# Reshaping a minibinder against a DUF4145 protein

How does a small helical protein cover a surface that is both greasy and charged? The site on this bacterial DUF4145 domain-containing protein mixes aromatic and aliphatic side chains with acidic residues, a lysine and exposed loop backbone. A binder has to bury the nonpolar parts without leaving polar groups short of partners.

Target: MSWNSLNSLQSVQYKCGHCGNVVASNQGYFSNLGQRIYICPHCERPTHFAYGAQYPDVAPGNDVNHLPEELALLYKEARNSVAASAYTGSVLLCRKLLMNIGVKQGAEEGKPFIYYVNYLADQGYIPPNGRGWVDHIRKKGNEATHEIALMDKSDCEDLIAFSEMLMKFIYEFPNKIPAQGS

Starting binder: MFFKKYLEFFTEEEIKEMRKAFYKRLPKNYPPAGKISPEDAEKLFQEMLEAYFEFSKRFEKRQ

Predicted starting complex, target first:
Amino acid sequence: MSWNSLNSLQSVQYKCGHCGNVVASNQGYFSNLGQRIYICPHCERPTHFAYGAQYPDVAPGNDVNHLPEELALLYKEARNSVAASAYTGSVLLCRKLLMNIGVKQGAEEGKPFIYYVNYLADQGYIPPNGRGWVDHIRKKGNEATHEIALMDKSDCEDLIAFSEMLMKFIYEFPNKIPAQGS
Amino acid sequence: MFFKKYLEFFTEEEIKEMRKAFYKRLPKNYPPAGKISPEDAEKLFQEMLEAYFEFSKRFEKRQ
């Protein structure tokens, strides 16, 4: 892809909300009111800088390789929801994600969220000293469905980070092991 | 050297328990379990330990 009529701009370093790379860009467009659009040198997509913020915002978390398609789509949706400031929505998607991971790992369907978090912890994916992690994740996931208060970005980031860790243990890391000796 | 950084968040006993749990569950969680070499299994454990370490740093910053 190429962009027409690109201007040279003062170089800026930012994390691209499209590809997630930390980049430095010096090309794009500007307005007479000091707004800027920078073209990412990695993915070539535009980022709008205005009002002290960037648009799109940065979706939290990292890509996880070797996910089943449905988990990959849920994970992507949860991350993108944060970038759209839909924080309570993102937490609810993380709940759905964790429950689906649990079922794929042999847990019984149709159980409350807390059951799946405990199930995954009991399967050995959480270290013995990780009880505090589990307690926090259970609390935040329950607040999203049982509290009037809205979730914030930090809540989303915690659930996304926890989900990322679990999915790496369950799906990505096993695919780094040779299927057989040579 | 790599054990030194993990001791910021985990005791040696905790790491030992994590290793024991990992190896106990290995055939159940990592197909084909009968074909993995001891060297590859230990390499995977070290990757999992690094992931636990990175996640633990996040939790520490919240205190």
């Amino acid at each position: 892809m190429s962009w027409n009529s690109l201007n040279s701009l003062q170089s800026v370093q930012y994390k691209c909300g499209h590809c997630g790379n930390v980049v430095a860009s010096n090309q794009g467009y500007f307005s007479n009111l000091g707004q800027r659009i920078y073209i990412c040198p990695h993915c070539e997509r535009p980022t709008h800088f205005a009002y002290g913020a960037q648009y799109p915002d940065v979706a939290p978390g990292n890509d996880v390789n070797h996910l089943p398609e449905e988990l990959a789509l849920l994970y992507k949706e949860a991350r993108n929801s944060v970038a759209a400031s839909a924080y309570t929505g993102s937490v609810l998607l993380c709940r759905k994600l964790l429950m689906n991971i649990g079922v794929k790992q042999g847990a019984e369907e149709g159980k409350p969220f807390i059951y799946y978090v405990n199930y995954l912890a009991d399967q050995g994916y959480i270290p013995p000293n990780g009880r505090g992690w589990v307690d926090h994740i259970r609390k935040k996931g329950n607040e999203a469905t049982h509290e009037i208060a809205l979730m914030d970005k930090s809540d989303c980031e915690d659930l996304i980070a926890f989900s990322e860790m679990l999915m790496k243990f369950i799906y990505e890391f096993p695919n780094k092991i040779p299927a057989q000796g040579s | 050297m790599f054990f030194k950084k993990y001791l910021e968040f985990f005791t040696e006993e905790e790491i030992k328990e994590m290793r024991k749990a990992f190896y106990k569950r290995l055939p159940k969680n990592y197909p084909p379990a009968g074909k993995i070499s001891p060297e590859d299994a230990e390499k995977l454990f070290q990757e999992m330990l690094e992931a636990y370490f990175e996640f633990s740093k996040r939790f520490e910053k919240r205190q």

All structures here are computed, and each change in binding comes from a model's assessment of the interface, not from an experiment.

Each design is built on and compared with the baseline, the best binder so far. Residues numbered up to 63 are the binder's, and higher numbers are the target's.

## P32K/Y52H

With P32K/Y52H, predicted binding is about the same. Loop position 32 has no lasting target contact with either residue. In helix 3, histidine keeps the tyrosine's hydrogen bond to the target's Y125 backbone and its contacts with P127, W133 and F169, while giving up M165. A smaller polar ring seems adequate here.

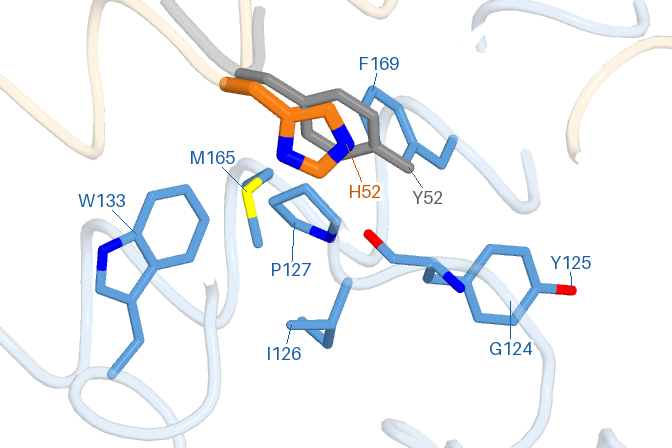
Y52H beside target Y125, P127, W133 and F169, with the old side chain gray, the new one orange and target residues blue. In every panel, a dashed line is a polar contact in that particular model; a bond that most other predictions lack is treated as absent in the text.

## Y52W/R58K

The predicted effect of Y52W/R58K is neutral. Tryptophan loses the Y125 hydrogen bond but still lies against the target's P127, W133 and M165. Further along helix 3, lysine drops the arginine's salt bridge to D158. Neither polar link appears essential.

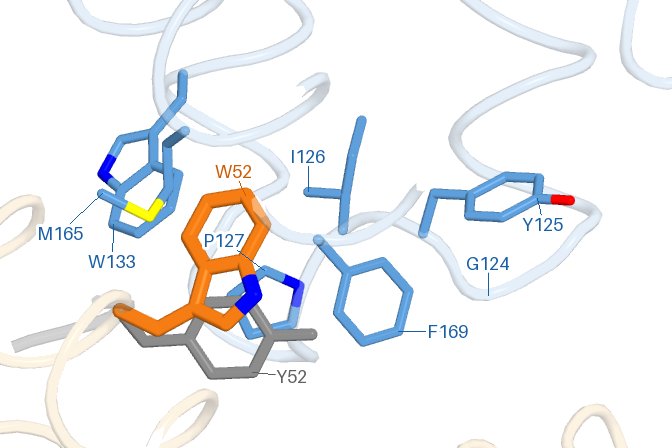
Y52W among target Y125, I126, P127, W133 and M165.

## D40A/F59Y

D40A/F59Y makes no real difference to predicted binding. Both positions are in helix 3. Alanine only grazes the target's I177, where aspartate rested, while the new tyrosine stays against W133 and H136 and adds a hydrogen bond to the G132 backbone. An extra hydrogen bond need not bring a net gain.

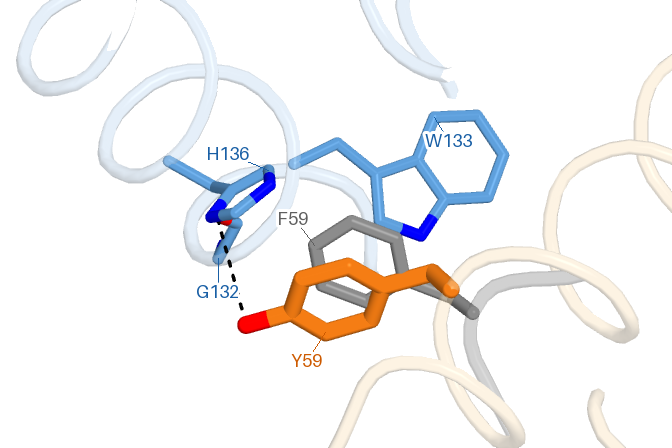
F59Y next to target G132, W133 and H136.

## E47A/F59M

Predicted binding holds level with E47A/F59M. In helix 3, alanine trades the glutamate's salt bridge with target K176 for nonpolar contact with F173. Methionine at 59 keeps H136 but loses W133. The pair suggests that neither the charge at 47 nor the ring at 59 is required.

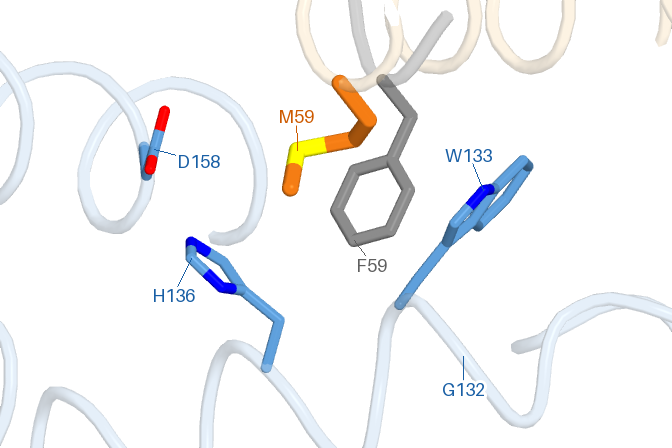
F59M near target W133, H136 and D158.

## K35L/F59M

For K35L/F59M, the predicted effect is negligible. Loop residue 35 only skims the target's C-terminal tail, as lysine or leucine. Methionine here reaches both W133 and H136, as phenylalanine did. The starting binder remains the baseline.

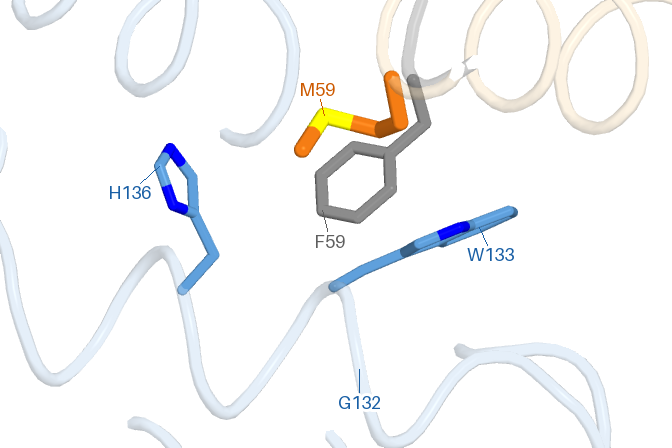
F59M alongside target G132, W133 and H136.

## R25E

Predicted binding is stronger with R25E, which becomes the baseline. The loop arginine lay against target Q123 and G124 and hydrogen-bonded to the Q123 backbone, whereas glutamate hardly reaches either. Elsewhere, binder A21 gains contact with P128 and R58 leaves A161. These contacts do not readily explain the gain.

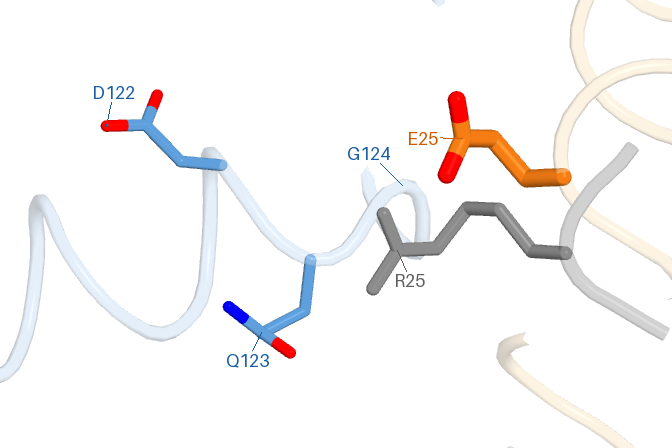
R25E by target D122, Q123 and G124.

## Y30E

Y30E has a strongly negative predicted effect. The loop tyrosine rests on target P174 and hydrogen-bonds to the F169 backbone; with glutamate, the model cannot place the binder reliably. A short, charged side chain is probably a poor substitute for a ring in these nonpolar surroundings.

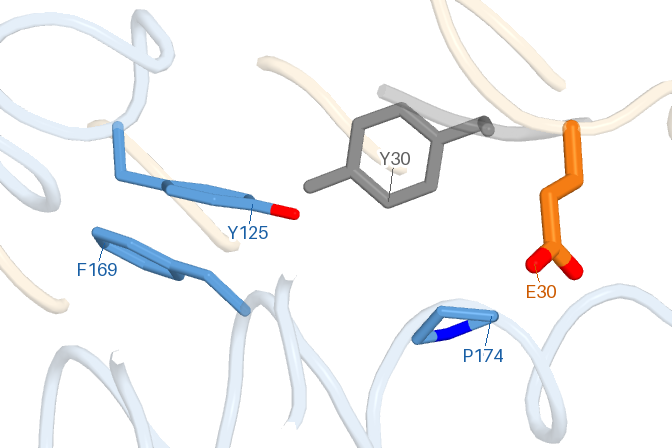
Y30E, overlaid on the earlier design's pose, with target Y125, F169 and P174.

## E47K/S56Y

E47K/S56Y weakens predicted binding. Lysine still touches target F173, but the salt bridge with K176 gives way to two neighboring positive charges. Position 56, also in helix 3, meets W133 as either serine or tyrosine. Repulsion is a plausible cause, though the swaps are not tested separately.

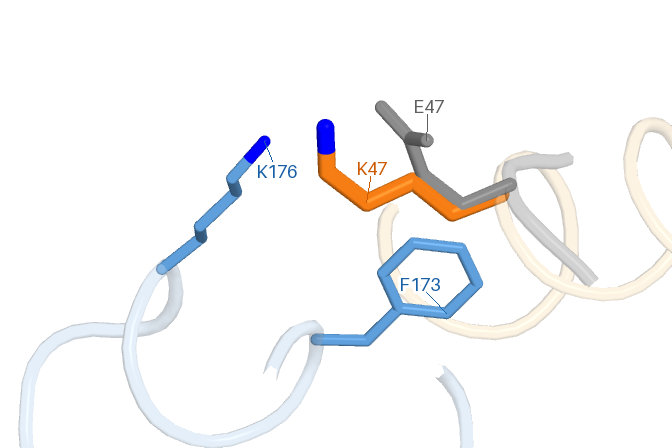
E47K facing target F173 and K176.

## Y30V/M48W

Predicted binding is much weaker for Y30V/M48W, and the binder's placement becomes uncertain. Valine cannot supply the tyrosine's hydrogen bond. In helix 3, a rigid tryptophan replaces a flexible methionine that fitted against target F169 and F173. Lost contact, crowding or both could be responsible.

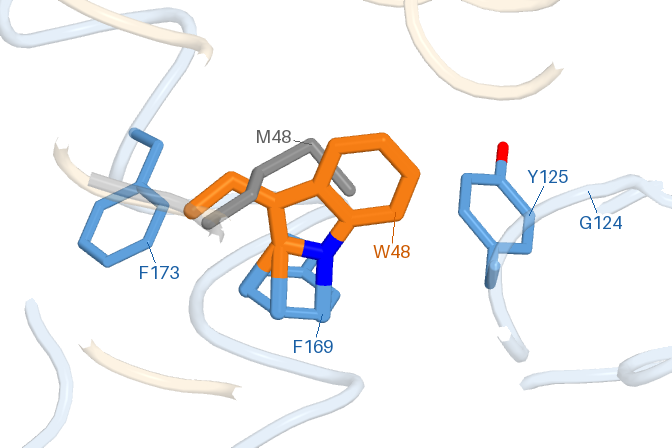
M48W amid target Y125, F169 and F173.

## E47G

The predicted effect of E47G is negative. Glutamate contacted both F173 and K176 on the target, while glycine scarcely meets F173. Since alanine was tolerated in an earlier pair, the lost salt bridge is unlikely to be the whole story. Glycine also removes nonpolar surface and tends to destabilize helices.

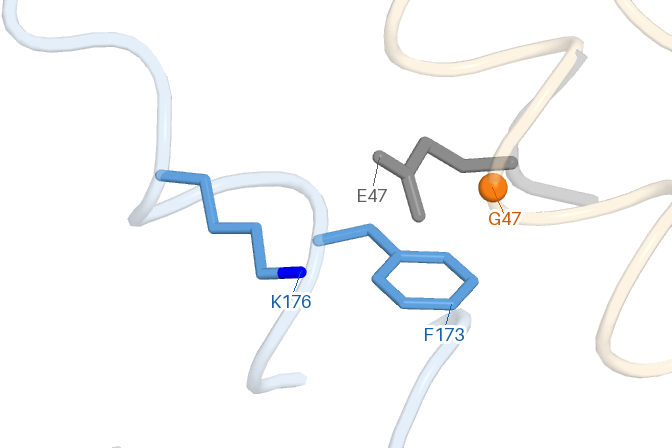
E47G opposite target F173 and K176.

## E47L/F59L

E47L/F59L strengthens predicted binding and is carried forward with R25E. L47 lies against target F173 and K176 without a salt bridge; leucine suits both an aromatic face and the hydrocarbon stem of a lysine. L59 keeps W133 and exchanges H136 for D158, while binder M48 loses F173. Nonpolar packing at 47 is a reasonable explanation, but either swap may contribute.

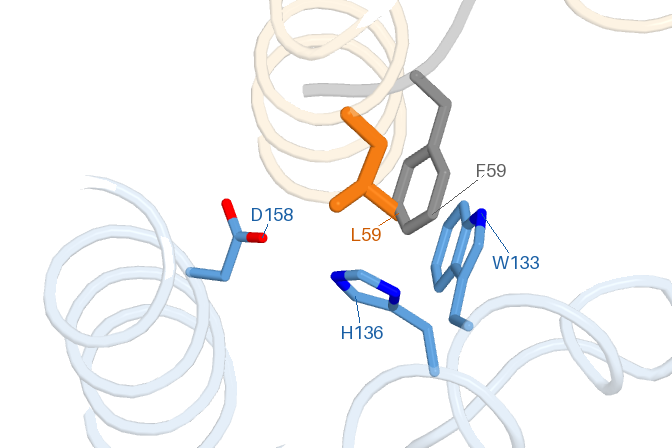
F59L with target W133, H136 and D158.

## Y30R

With Y30R, predicted binding is weaker. Arginine leans on target Y125 but loses both the P174 contact and the hydrogen bond to F169. Every replacement so far at this position points to a need for tyrosine's combination of ring and hydroxyl.

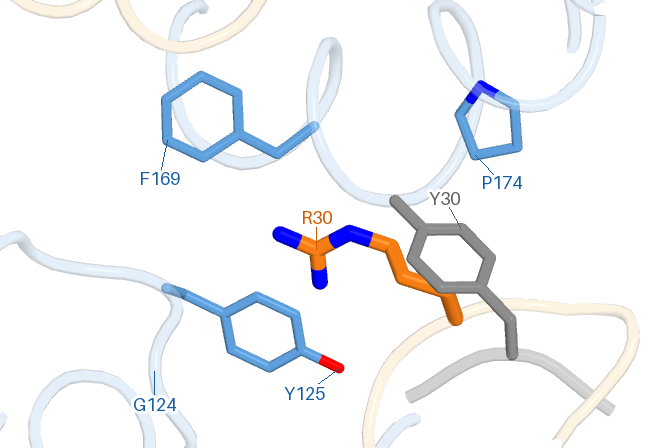
Y30R near target Y125, F169 and P174.

## E17R/L44A

Predicted binding falls sharply with E17R/L44A, and the binder shifts on the target. In helix 2, E17 only brushed P128, whereas arginine hydrogen-bonds to the A121 and D122 backbone. In helix 3, alanine largely gives up the leucine's contact with F173. Binder N29 also loses Q123 and Y125. The new hydrogen bonds may come at the expense of the overall fit.

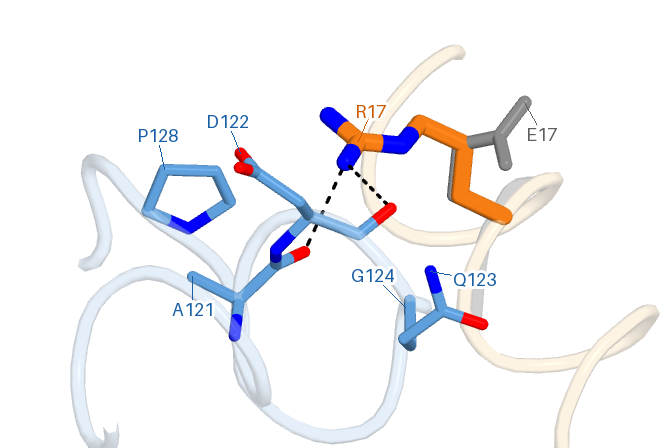
E17R, with the old binder overlaid on the new pose, near target A121, D122 and P128.

## I36S/F55V

I36S/F55V is far weaker in predicted binding, with no dependable docking arrangement. Loop residue I36 has no steady target contact in the baseline, but F55 in helix 3 nestles among W133, A161, F162 and M165. Valine probably underfills that hydrophobic pocket, although serine could also disturb the binder's own fold.

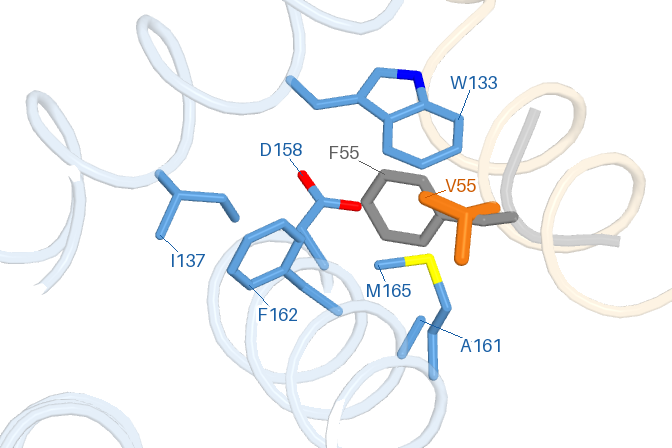
F55V surrounded by target W133, A161, F162 and M165.

## D40E/Y52P

The predicted effect of D40E/Y52P is severely negative, and the model settles on no trustworthy complex. D40E lengthens a side chain that rested on target I177. Y52P removes a ring touching Y125, P127, W133, M165 and F169, and puts a helix breaker inside helix 3. Proline is the likelier culprit, as the earlier aromatic replacements were tolerated.

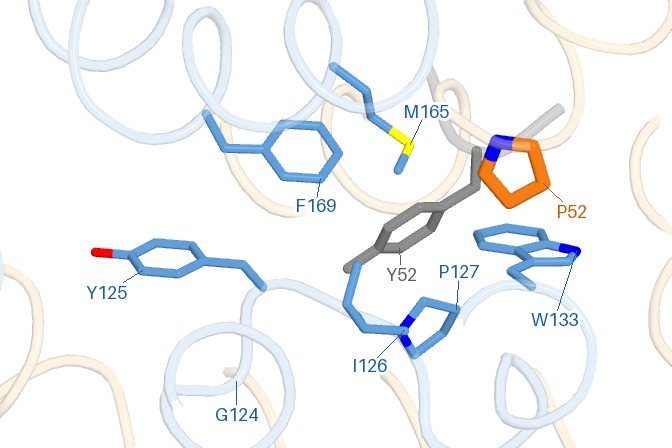
Y52P, overlaid on the earlier design's pose, with target Y125, P127, W133, M165 and F169.

## F10Y

F10Y gives weaker predicted binding. The loop phenylalanine sits against target W133, while tyrosine makes only glancing contact with W133 and N129. Binder M18 also takes over from E14 in touching N129. The added hydroxyl may pull the ring away from its nonpolar partner.

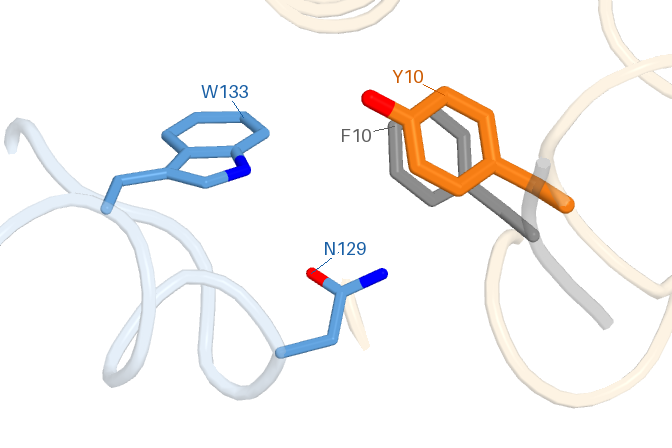
F10Y beside target N129 and W133.

## N29G/L59M

Predicted binding is much stronger with N29G/L59M, and both swaps are kept. N29 hydrogen-bonded to the target's Q123 backbone and touched Y125; glycine instead bonds to Y125 through its own backbone. Binder P27 now meets G124 and Y125, and K28 forms a backbone-to-backbone hydrogen bond with Q123. M59 retains D158 but loses W133. Glycine's flexibility may let the loop settle closer, though neither swap is tested alone on this baseline.

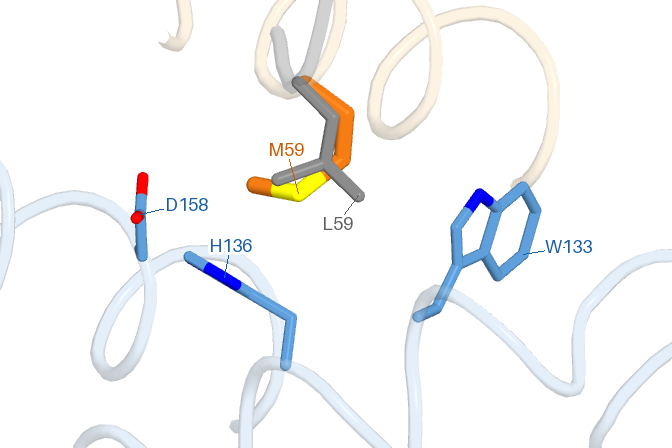
L59M near target W133, H136 and D158.

## The resulting binder

The best design carries R25E/N29G/E47L/F59M. Its predicted binding is far stronger than the starting binder's, and its interface is modelled with confidence.

Final binder: MFFKKYLEFFTEEEIKEMRKAFYKELPKGYPPAGKISPEDAEKLFQLMLEAYFEFSKRMEKRQ

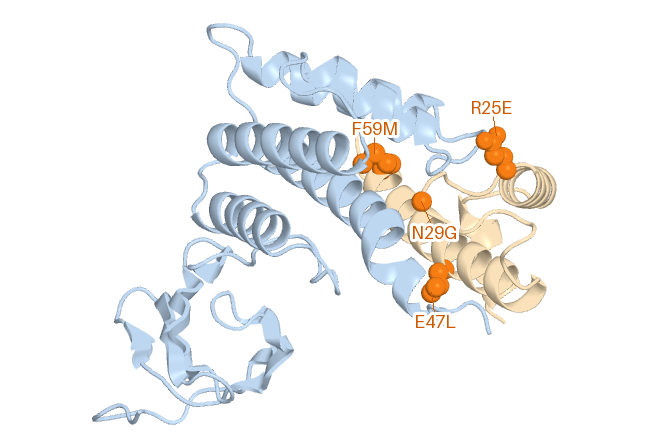
The final complex, with the target pale blue, the binder pale orange and side chains that differ from the start as orange spheres.

## What this target wants

The predictions favor a nonpolar face on an unbroken helix 3. Binder F55 fills the pocket at target W133 and F162, position 52 accepts tyrosine, histidine or tryptophan, and L44, L47, M48 and A51 cover F169 and F173. Position 59 tolerates several uncharged side chains. At the rim, R58 and R62 pair with target E157 and D158, although the salt bridge from 58 looks dispensable.

In the binder's loops, the predictions favor tyrosine at 30, phenylalanine over tyrosine at 10, and glutamate over arginine at 25. The best design also has glycine at 29, with the loop's backbone bonded to target Q123 and Y125.

They argue against replacing Y30 or putting glycine at 47. On the less direct evidence of paired swaps, they also disfavor proline at 52, small side chains at 44 or 55, and a positive charge facing target K176.